# Antibody mutations at the UspA interface

The target is universal stress protein UspA from Rhodospirillales: MYKDILLAIDIDDKSSWTASAPIAIELAEKFGATLHVMVVIPTFGSSLVANFFPKGYEKKTMEEAAARLHTWTKANIPSGIKKQHIVGHGRVYEEILRGAKETDCDLIILCDRRTDADMLGHNADKVAHQAKQSVLIVRH

The starting antibody Fv, numbered sequentially along each chain, is: VH: QVQLVQSGAEVKKPGSSVKVSCKASGGEPPYVSDHWVRQAPGQGLEWIGRISTYNGRINYNQKFKGRATITADKSTSTAYMELSSLRSEDTAVYYCARREYDFINVSEYWGQGTLVTVSS VL: QIQLTQSPSSLSASVGDRVTITCSASSSINFLYWYQQKPGKAPKAWIYYTDILASGVPSRFSGSGSGTDYTLTISSLQPEDFATYYCQQTESKPPTFGGGTKVEIK

Predicted structure:
């Protein structure tokens, strides 16, 4: 059934993954699937903001996010589950769609809107509307 | 950084088969998908199918399903596309293209092309 | 299947000109890809996901669009930009390409 499952989270917002991660884990165990865990560093499309940062800022920020994601998966995903780490940089819903496509995932799991700081909330609606894969929106 | 080298040109009779190889050199990231695209003389590009070598999934353009067979040999970093029951309209340059994803960035590399001529 | 219609099919332009190539999809898509092909050569990936330049692509190139209407723009045409440009969608099976736009020196 599902063989490659993408789990999109925000490491800095526990509400984005405390319900969805256990569900993703259970599904990965039941199907023997690889779990592709993804974070997105958002950009808001402002060229004026981009001009204020030194060259290479984005690469260093993505490397730091990858390190933090590795730490998160070691703590939160059982070692018996095959897993991969994905870092996106851009519009959150577009990067989730890109990540799912490039990893050939057949299921996307993400959480519904929680707070004003939950950058995955309204993006869940956009992903569900636009994705070609099955989407599981986890609610509380 | 990745180089794709395809097998040489072939001349075939209608009804026969052709198998084109595509050998990759360079590093191999965790996500690799090999695509096959053809271009008839003076024409545009037509997608044939793909194989995702990390999970083994294969997809075909329905136009070629039943005639195209896509495989890969991970130990030699070589992808193959076989097209059977050849017709004159199958005369084209056949390209392999490798799409790589390293958890952050996408890169796509193309082979040099293989001319397949089908003539009676 | 989604059909992609490119306009124009060919154009002649001078070095330094601003060039715009359009690609219209028969139904709405989220992303479009662009390829550059020179005579006798394989295509090269040029723009991913509507507006992300492939490695080594000069900044004079840009992509934009949404829904059914997408563009590739060259802000100041250079001699090495004379080629055929193809758009591609991969969201509806099978992936399809546009018919191409040949950019020639005037």
């Amino acid at each position: 059934m599902y063989k490659d499952i993408l789990l999109a989270i925000d490491i800095d917002d526990k509400s984005s993954w405390t319900a969805s991660a256990p569900i993703a884990i259970e599904l990965a165990e039941k199907f023997g699937a690889t779990l592709h865990v993804m974070v997105v560093i958002p950009t808001f499309g402002s060229s004026l903001v981009a001009n204020f940062f030194p060259k290479g800022y984005e690469k260093k920020t993505m490397e730091e996010a990858a390190a933090r994601l590795h730490t998160w998966t070691k703590a939160n995903i059982p070692s018996g589950i095959k897993k991969q780490h994905i870092v996106g940089h851009g519009r959150v819903y577009e990067e989730i769609l890109r990540g799912a496509k490039e990893t050939d995932c057949d299921l996307i799991i993400l959480c519904d809107r929680r707070t004003d700081a939950d950058m995955l909330g309204h993006n869940a609606d956009k992903v569900a509307h636009q994705a070609k894969q099955s989407v599981l929106i986890v609610r509380h | 950084q990745v180089q794709l080298v395809q097998s040489g040109a072939e001349v075939k009779k209608p009804g026969s088969s052709v198998k084109v190889s595509c050998k990759a050199s360079g590093g191999e990231p965790p996500y690799v998908s090999d695509h096959w695209v053809r271009q008839a003389p003076g024409q545009g590009l037509e997608w044939i199918g793909r194989i995702s070598t990390y999970n083994g999934r294969i997809n075909y353009n329905q136009k070629f399903k039943g005639r195209a067979t896509i495989t890969a040999d991970k130990s030699t970093s070589t992808a193959y596309m076989e097209l059977s029951s050849l017709r004159s309209e199958d005369t084209a340059v056949y390209y392999c293209a490798r799409r790589e994803y390293d958890f952050i960035n996408v890169s796509e590399y193309w082979g040099q092309g293989t001319l397949v001529t089908v003539s009676s | 299947q989604i059909q992609l219609t490119q306009s124009p099919s060919s154009l002649s332009a001078s070095v330094g000109d601003r060039v715009t190539i359009t690609c219209s999809a028969s139904s709405s898509i989220n992303f479009l890809y662009w390829y550059q092909q020179k005579p006798g050569k394989a295509p090269k990936a040029w723009i991913y996901y509507t507006d992300i330049l492939a490695s080594g692509v000069p900044s004079r190139f840009s992509g934009s669009g949404s829904g059914t209407d997408y563009t590739l723009t060259i802000s100041s045409l250079q001699p090495e930009d004379f080629a055929t440009y193809y758009c591609q969608q991969t969201e509806s099976k099978p992936p399809t390409f546009g018919g191409g736009t040949k950019v020639e020196i005037k």

Every structure and binding outcome described here is a computational prediction, not a measurement.

## Aromatic side chains in CDR-L1 and CDR-H3

What does light p.Phe31Arg do to the binding of the starting antibody?

Prediction: It greatly impairs modelled binding. Light Phe31 rests against target Glu94 and Leu97, whereas the arginine variant cannot be placed reliably on the target. Arginine could in principle pair with the glutamate, but it is probably a poor substitute for a nonpolar ring against the leucine. The starting design remains the parent, the best design so far, on which each mutation is made.

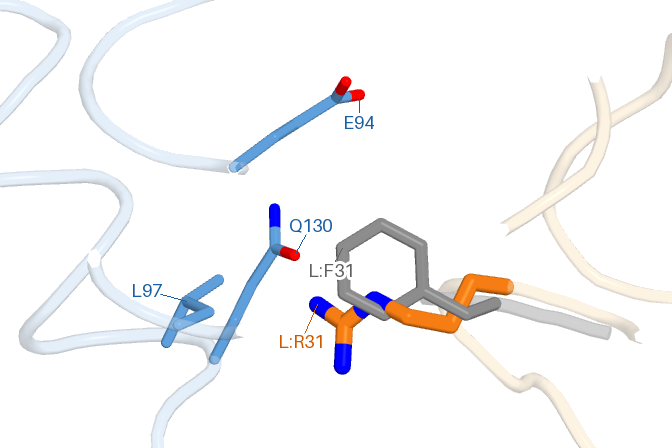
Light p.Phe31Arg is shown with the old side chain in gray, the new one in orange, and target Glu94, Leu97 and Gln130 in blue. The close-ups each come from a single predicted structure, whose polar contacts are dashed; the text counts only contacts that most of the models share.

Is the heavy p.Tyr101Asn variant a gain or a loss for binding, in your view?

Prediction: Seemingly a large loss in computed binding. In CDR-H3, heavy Tyr101 lies across target Ile86, Glu102 and Thr103, spanning a strand and a helix. With asparagine, no dependable binding arrangement emerges. The small polar amide likely cannot cover the same surface, and the parent keeps tyrosine.

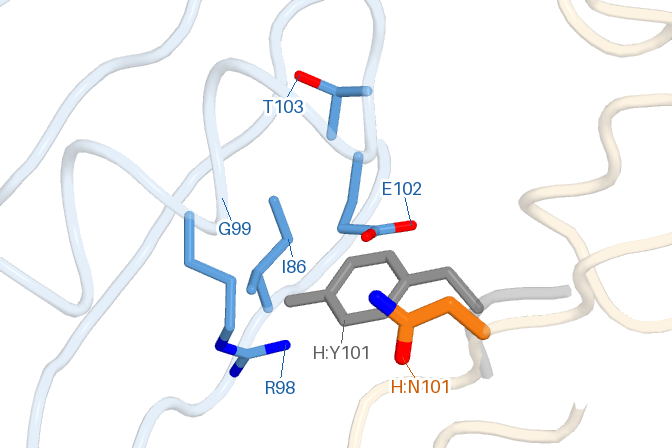
Heavy p.Tyr101Asn is shown with target Ile86, Arg98, Gly99, Glu102 and Thr103.

## The heavy-chain arginines

Is there any binding benefit from heavy p.Arg57Tyr?

Prediction: Neither benefit nor harm is expected. Heavy Arg57, in CDR-H2, forms salt bridges with target Asp4, Asp104 and Asp106 and hydrogen-bonds to the Asp104 backbone. The variant docks differently, with its tyrosine against target Lys59. Because the antibody moves, the tie does not show that those salt bridges are dispensable in the original arrangement. The parent stays.

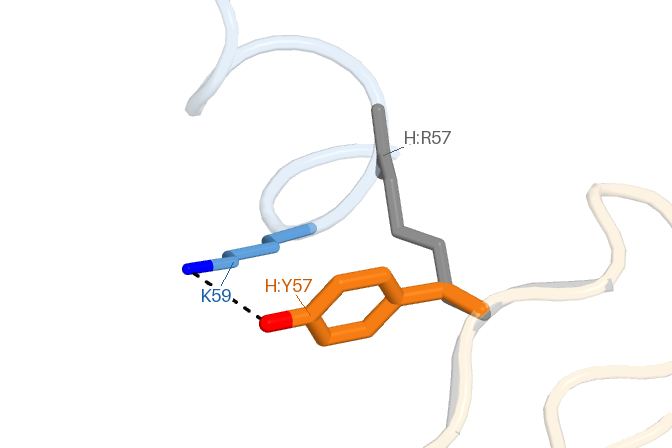
Heavy p.Arg57Tyr is shown near target Lys59, with the old binder superimposed on the new pose.

Is the heavy p.Arg99Thr variant a stronger binder than the parent?

Prediction: No, it is predicted to be far weaker. Heavy Arg99 in CDR-H3 makes a salt bridge with target Glu102, and the threonine variant finds no convincing position on the target. Short and uncharged, threonine cannot reproduce that pairing, which suggests that the arginine is an anchor. It is retained.

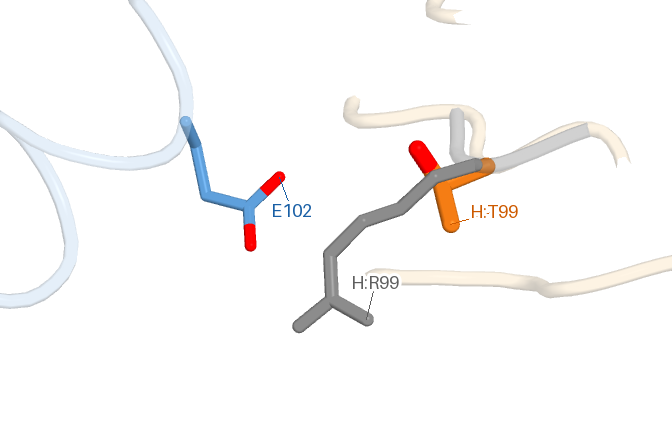
Heavy p.Arg99Thr is shown with target Glu102.

What does heavy p.Arg50Lys do to binding?

Prediction: It leaves computed binding essentially unchanged. Heavy Arg50 in CDR-H2 forms a salt bridge with target Asp104, while lysine keeps the charge but only grazes that residue. This particular bridge appears to add little, perhaps because heavy Arg57 also engages the aspartate. The mutation is not carried forward.

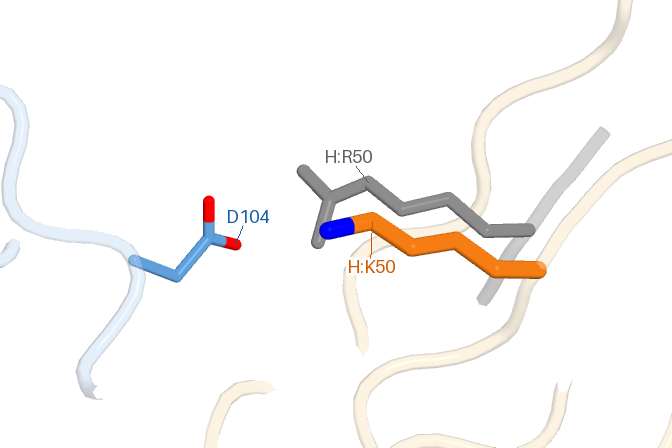
Heavy p.Arg50Lys is shown with target Asp104.

Would you call heavy p.Arg57Ser a gain or a loss for binding?

Prediction: Seemingly neither; the modelled result is a wash. The salt bridges to target Asp4, Asp104 and Asp106 disappear, and the antibody adopts a different pose in which serine merely brushes target Thr61. As with tyrosine here, two different arrangements are being compared, and the faint new contact does not explain the tie. The parent is unchanged.

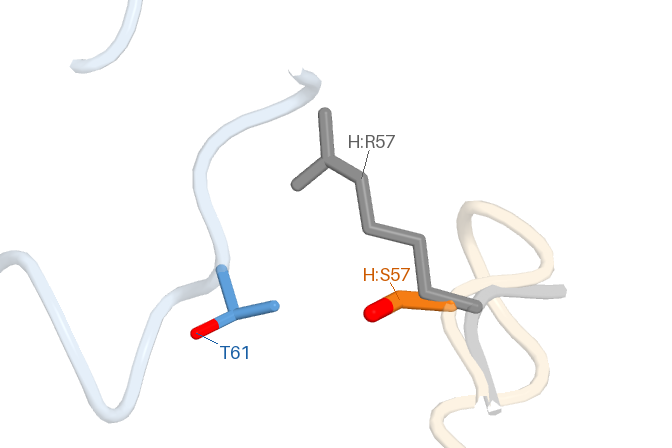
Heavy p.Arg57Ser is shown near target Thr61, with the old binder overlaid on the new pose.

## Around target Arg98 and Lys101

Does light p.Thr90Asp bring any binding benefit?

Prediction: Yes, a predicted benefit. Light Thr90 in CDR-L3 hydrogen-bonds to target Lys101 through both its backbone and its side chain. Aspartate keeps the backbone bond, sits against the lysine and forms a salt bridge with it. Giving the lysine a charged partner plausibly outweighs the losses elsewhere: the hydrogen bond from heavy Asn55 to target Asp4, and the contact of light Glu91 with target Lys132. This variant becomes the parent.

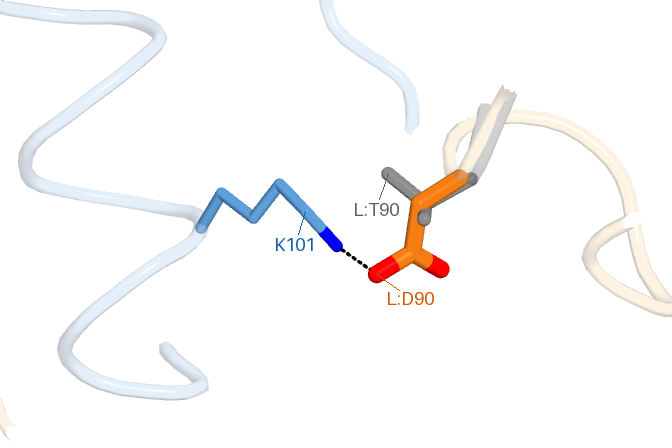
Light p.Thr90Asp is shown with target Lys101.

Does the light p.Tyr49Phe variant bind more strongly than this new parent?

Prediction: No, it is expected to bind much more weakly. Light Tyr49 in CDR-L2 lies against target Arg98 and Glu102 and hydrogen-bonds to Glu102. Phenylalanine lacks only the hydroxyl, yet the variant yields no trustworthy complex. So small a change points to the hydroxyl, and probably its hydrogen bond, as important. Tyrosine stays.

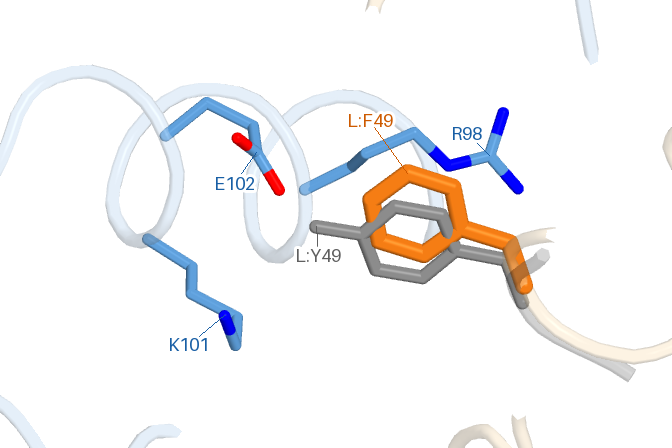
Light p.Tyr49Phe is shown with target Arg98, Lys101 and Glu102.

How does heavy p.Ile104Gly affect binding?

Prediction: It enhances modelled binding. Heavy Ile104 in CDR-H3 touches target Met62, and its backbone hydrogen-bonds to target Arg98. Glycine instead makes a backbone-to-backbone hydrogen bond with target Val87, in a strand. Its flexibility and lack of a side chain may let the loop approach that strand.

Elsewhere, heavy Tyr31 gains contact with target Ile86, heavy Arg99 settles against target Glu102, and heavy Asn55 recovers its bond to target Asp4, while light Phe31 loses touch with target Glu94. The benefit may therefore be spread across the interface. The glycine is carried forward alongside light Asp90.

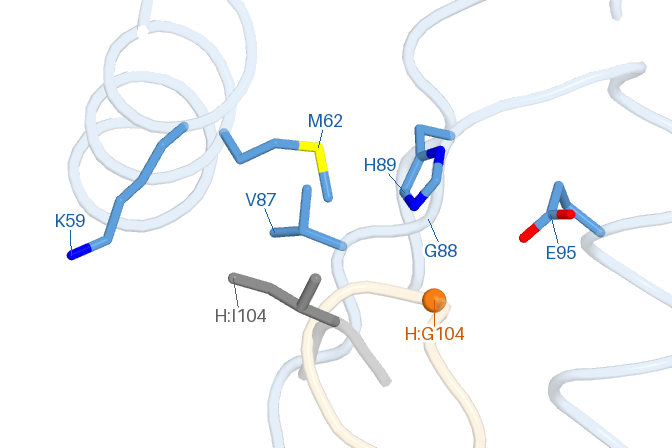
Heavy p.Ile104Gly is shown with target residues including Met62, Val87 and Gly88.

In your view, is light p.Ile52Leu a gain or a loss?

Prediction: Seemingly neither, as computed binding is about the same. At this CDR-L2 position, both isoleucine and leucine make only glancing contact with target Arg98. Reshaping a nonpolar side chain on the fringe presumably changes little that the target encounters. The parent keeps isoleucine.

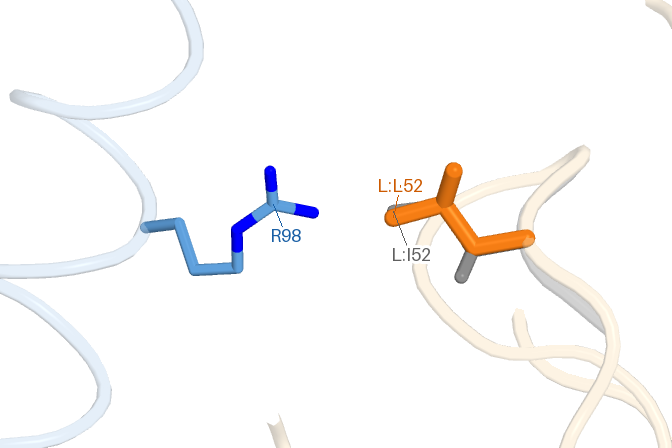
Light p.Ile52Leu is shown with target Arg98.

## Target Asp104 and the neighboring helix

Is any binding benefit to be had from heavy p.Ser52Arg?

Prediction: No benefit and no harm are predicted. Heavy Ser52 in CDR-H2 scarcely reaches target Asp104, whereas arginine lies against it and forms a salt bridge. However, heavy Arg50 loses its own bridge to that aspartate, heavy Asn55 loses its bond to target Asp4, and heavy Arg99 no longer packs closely with target Glu102. The new interaction seems to replace existing ones with no net gain, and the parent stands.

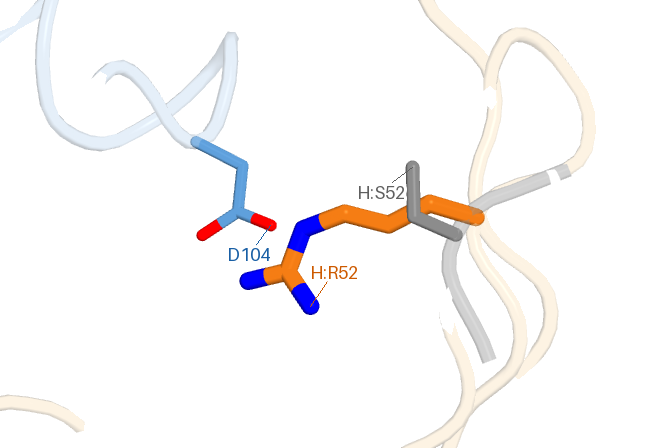
Heavy p.Ser52Arg is shown with target Asp104.

Is the heavy p.Tyr101His variant a stronger binder than the parent?

Prediction: No, its modelled binding is far weaker. In this parent, heavy Tyr101 covers target Ile86, Gly99, Glu102 and Thr103. Histidine, like asparagine earlier, leaves the antibody without a reliable placement. A smaller, more polar ring apparently does not suffice, so the patch may need tyrosine's breadth, its hydroxyl or both. Tyrosine is kept.

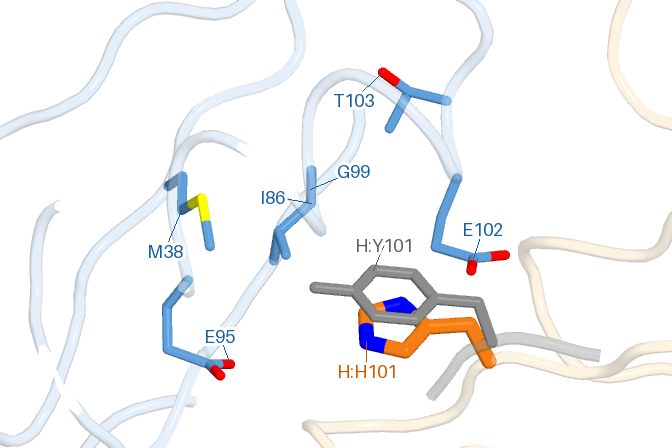
Heavy p.Tyr101His is shown with target residues including Ile86, Gly99, Glu102 and Thr103.

What effect does heavy p.Arg57Glu have on binding?

Prediction: It impairs predicted binding. The arginine's salt bridges with target Asp4, Asp104 and Asp106 give way to a negative charge close to Asp104, and heavy Asn55 loses its hydrogen bond to that same residue. Neutral tyrosine and serine tie with an earlier parent, albeit in different poses, so repulsion is a likelier cause than the loss of arginine alone. The mutation is dropped.

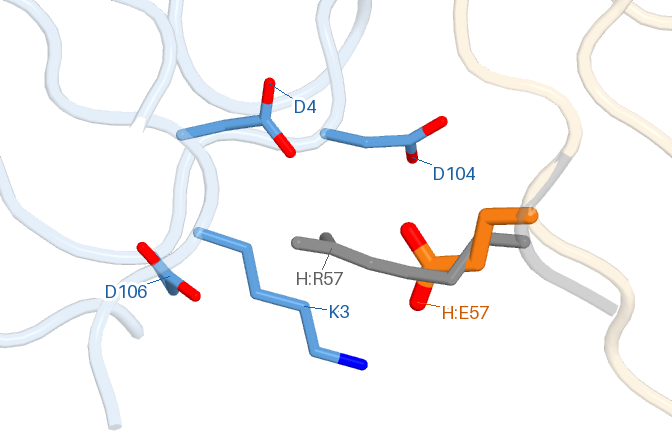
Heavy p.Arg57Glu is shown with target Lys3, Asp4, Asp104 and Asp106.

Would you judge heavy p.Tyr54His a gain or a loss for binding?

Prediction: Seemingly a gain in computed binding. In the parent, heavy Tyr54 in CDR-H2 leans on target Thr34, His36 and Gln84. Histidine instead sits against target Thr103 and hydrogen-bonds to its backbone, so the smaller ring may fit the end of the helix more easily. The gain comes even though heavy Arg50 now lies near the like charge of target Lys101. This variant becomes the parent.

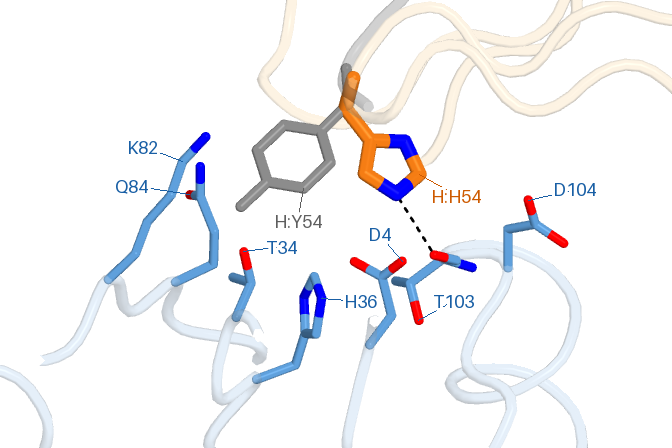
Heavy p.Tyr54His is shown with target residues including Thr34, His36, Gln84 and Thr103.

Does light p.Ile52Glu offer any binding benefit?

Prediction: No benefit is expected, and no harm. Where isoleucine only skims target Arg98, glutamate forms a salt bridge. That arginine also gains contact with heavy Tyr101 and a hydrogen bond with the heavy Gly104 backbone. Meanwhile, target Lys101 loses its bond to the light Asp90 backbone and has heavy Arg99, in place of heavy Arg50, as a nearby like charge. These changes may cancel, and the mutation is not kept.

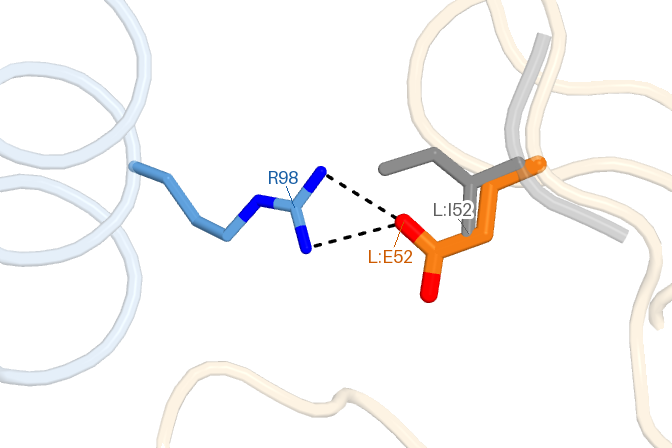
Light p.Ile52Glu is shown with target Arg98.

Is the heavy p.His54Ser variant a stronger binder than the parent?

Prediction: No, it is predicted to be about equivalent. Serine gives up histidine's interactions with target Thr103 and makes no lasting contact of its own. The heavy Asn55 bond to target Asp4 and the heavy Arg57 bridge to target Asp104 also go, although heavy Arg50 is no longer close to target Lys101. The tie suggests that the earlier gain here may owe more to removing tyrosine's bulk than to histidine's hydrogen bond. Histidine stays.

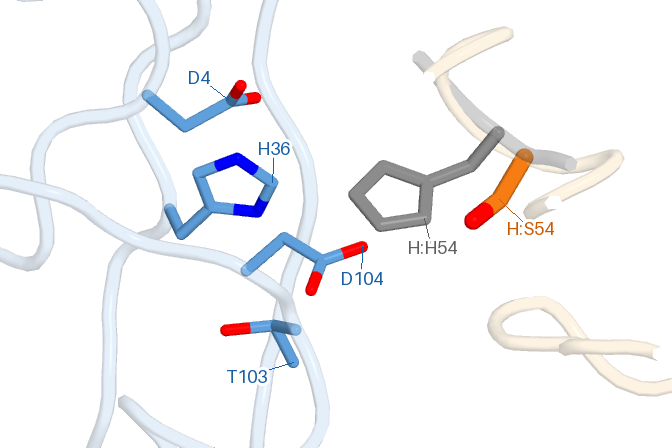
Heavy p.His54Ser is shown with target Asp4, His36, Thr103 and Asp104.

## The whole interface

The best design combines light p.Thr90Asp, heavy p.Ile104Gly and heavy p.Tyr54His: VH: QVQLVQSGAEVKKPGSSVKVSCKASGGEPPYVSDHWVRQAPGQGLEWIGRISTHNGRINYNQKFKGRATITADKSTSTAYMELSSLRSEDTAVYYCARREYDFGNVSEYWGQGTLVTVSS VL: QIQLTQSPSSLSASVGDRVTITCSASSSINFLYWYQQKPGKAPKAWIYYTDILASGVPSRFSGSGSGTDYTLTISSLQPEDFATYYCQQDESKPPTFGGGTKVEIK

It is predicted to bind far better than the starting design, with moderate confidence in the modelled interface.

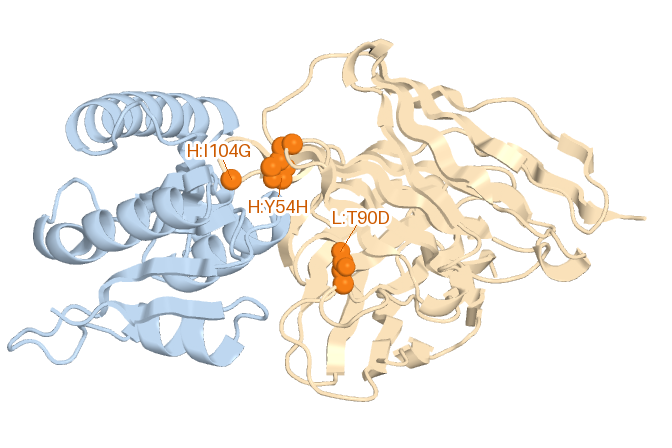
The final complex is shown with the target in pale blue, the binder in pale orange and the side chains that differ from the start as orange spheres.

The predictions favor a binder that grips the target helix from Leu97 to Thr103. The positions that appear to carry this grip are light Phe31, a nonpolar ring on target Leu97; heavy Tyr101, a broad ring spanning helix and strand; heavy Arg99, a long positive side chain paired with target Glu102; and light Tyr49, whose hydroxyl bonds to the same glutamate.

Around that core, they favor an acidic residue at light position 90 for target Lys101, glycine at heavy position 104 for backbone pairing with target Val87, and something smaller than tyrosine at heavy position 54. Heavy Arg57 suits the target's aspartate cluster in this pose. Heavy positions 50 and 52 and light position 52 tolerate the mutations tried, but even a new salt bridge at either position 52 brings no predicted gain.

The predictions argue against shrinking heavy Tyr101, removing the hydroxyl of light Tyr49, trading light Phe31 for arginine, making heavy Arg99 short and neutral, or placing a negative charge at heavy position 57.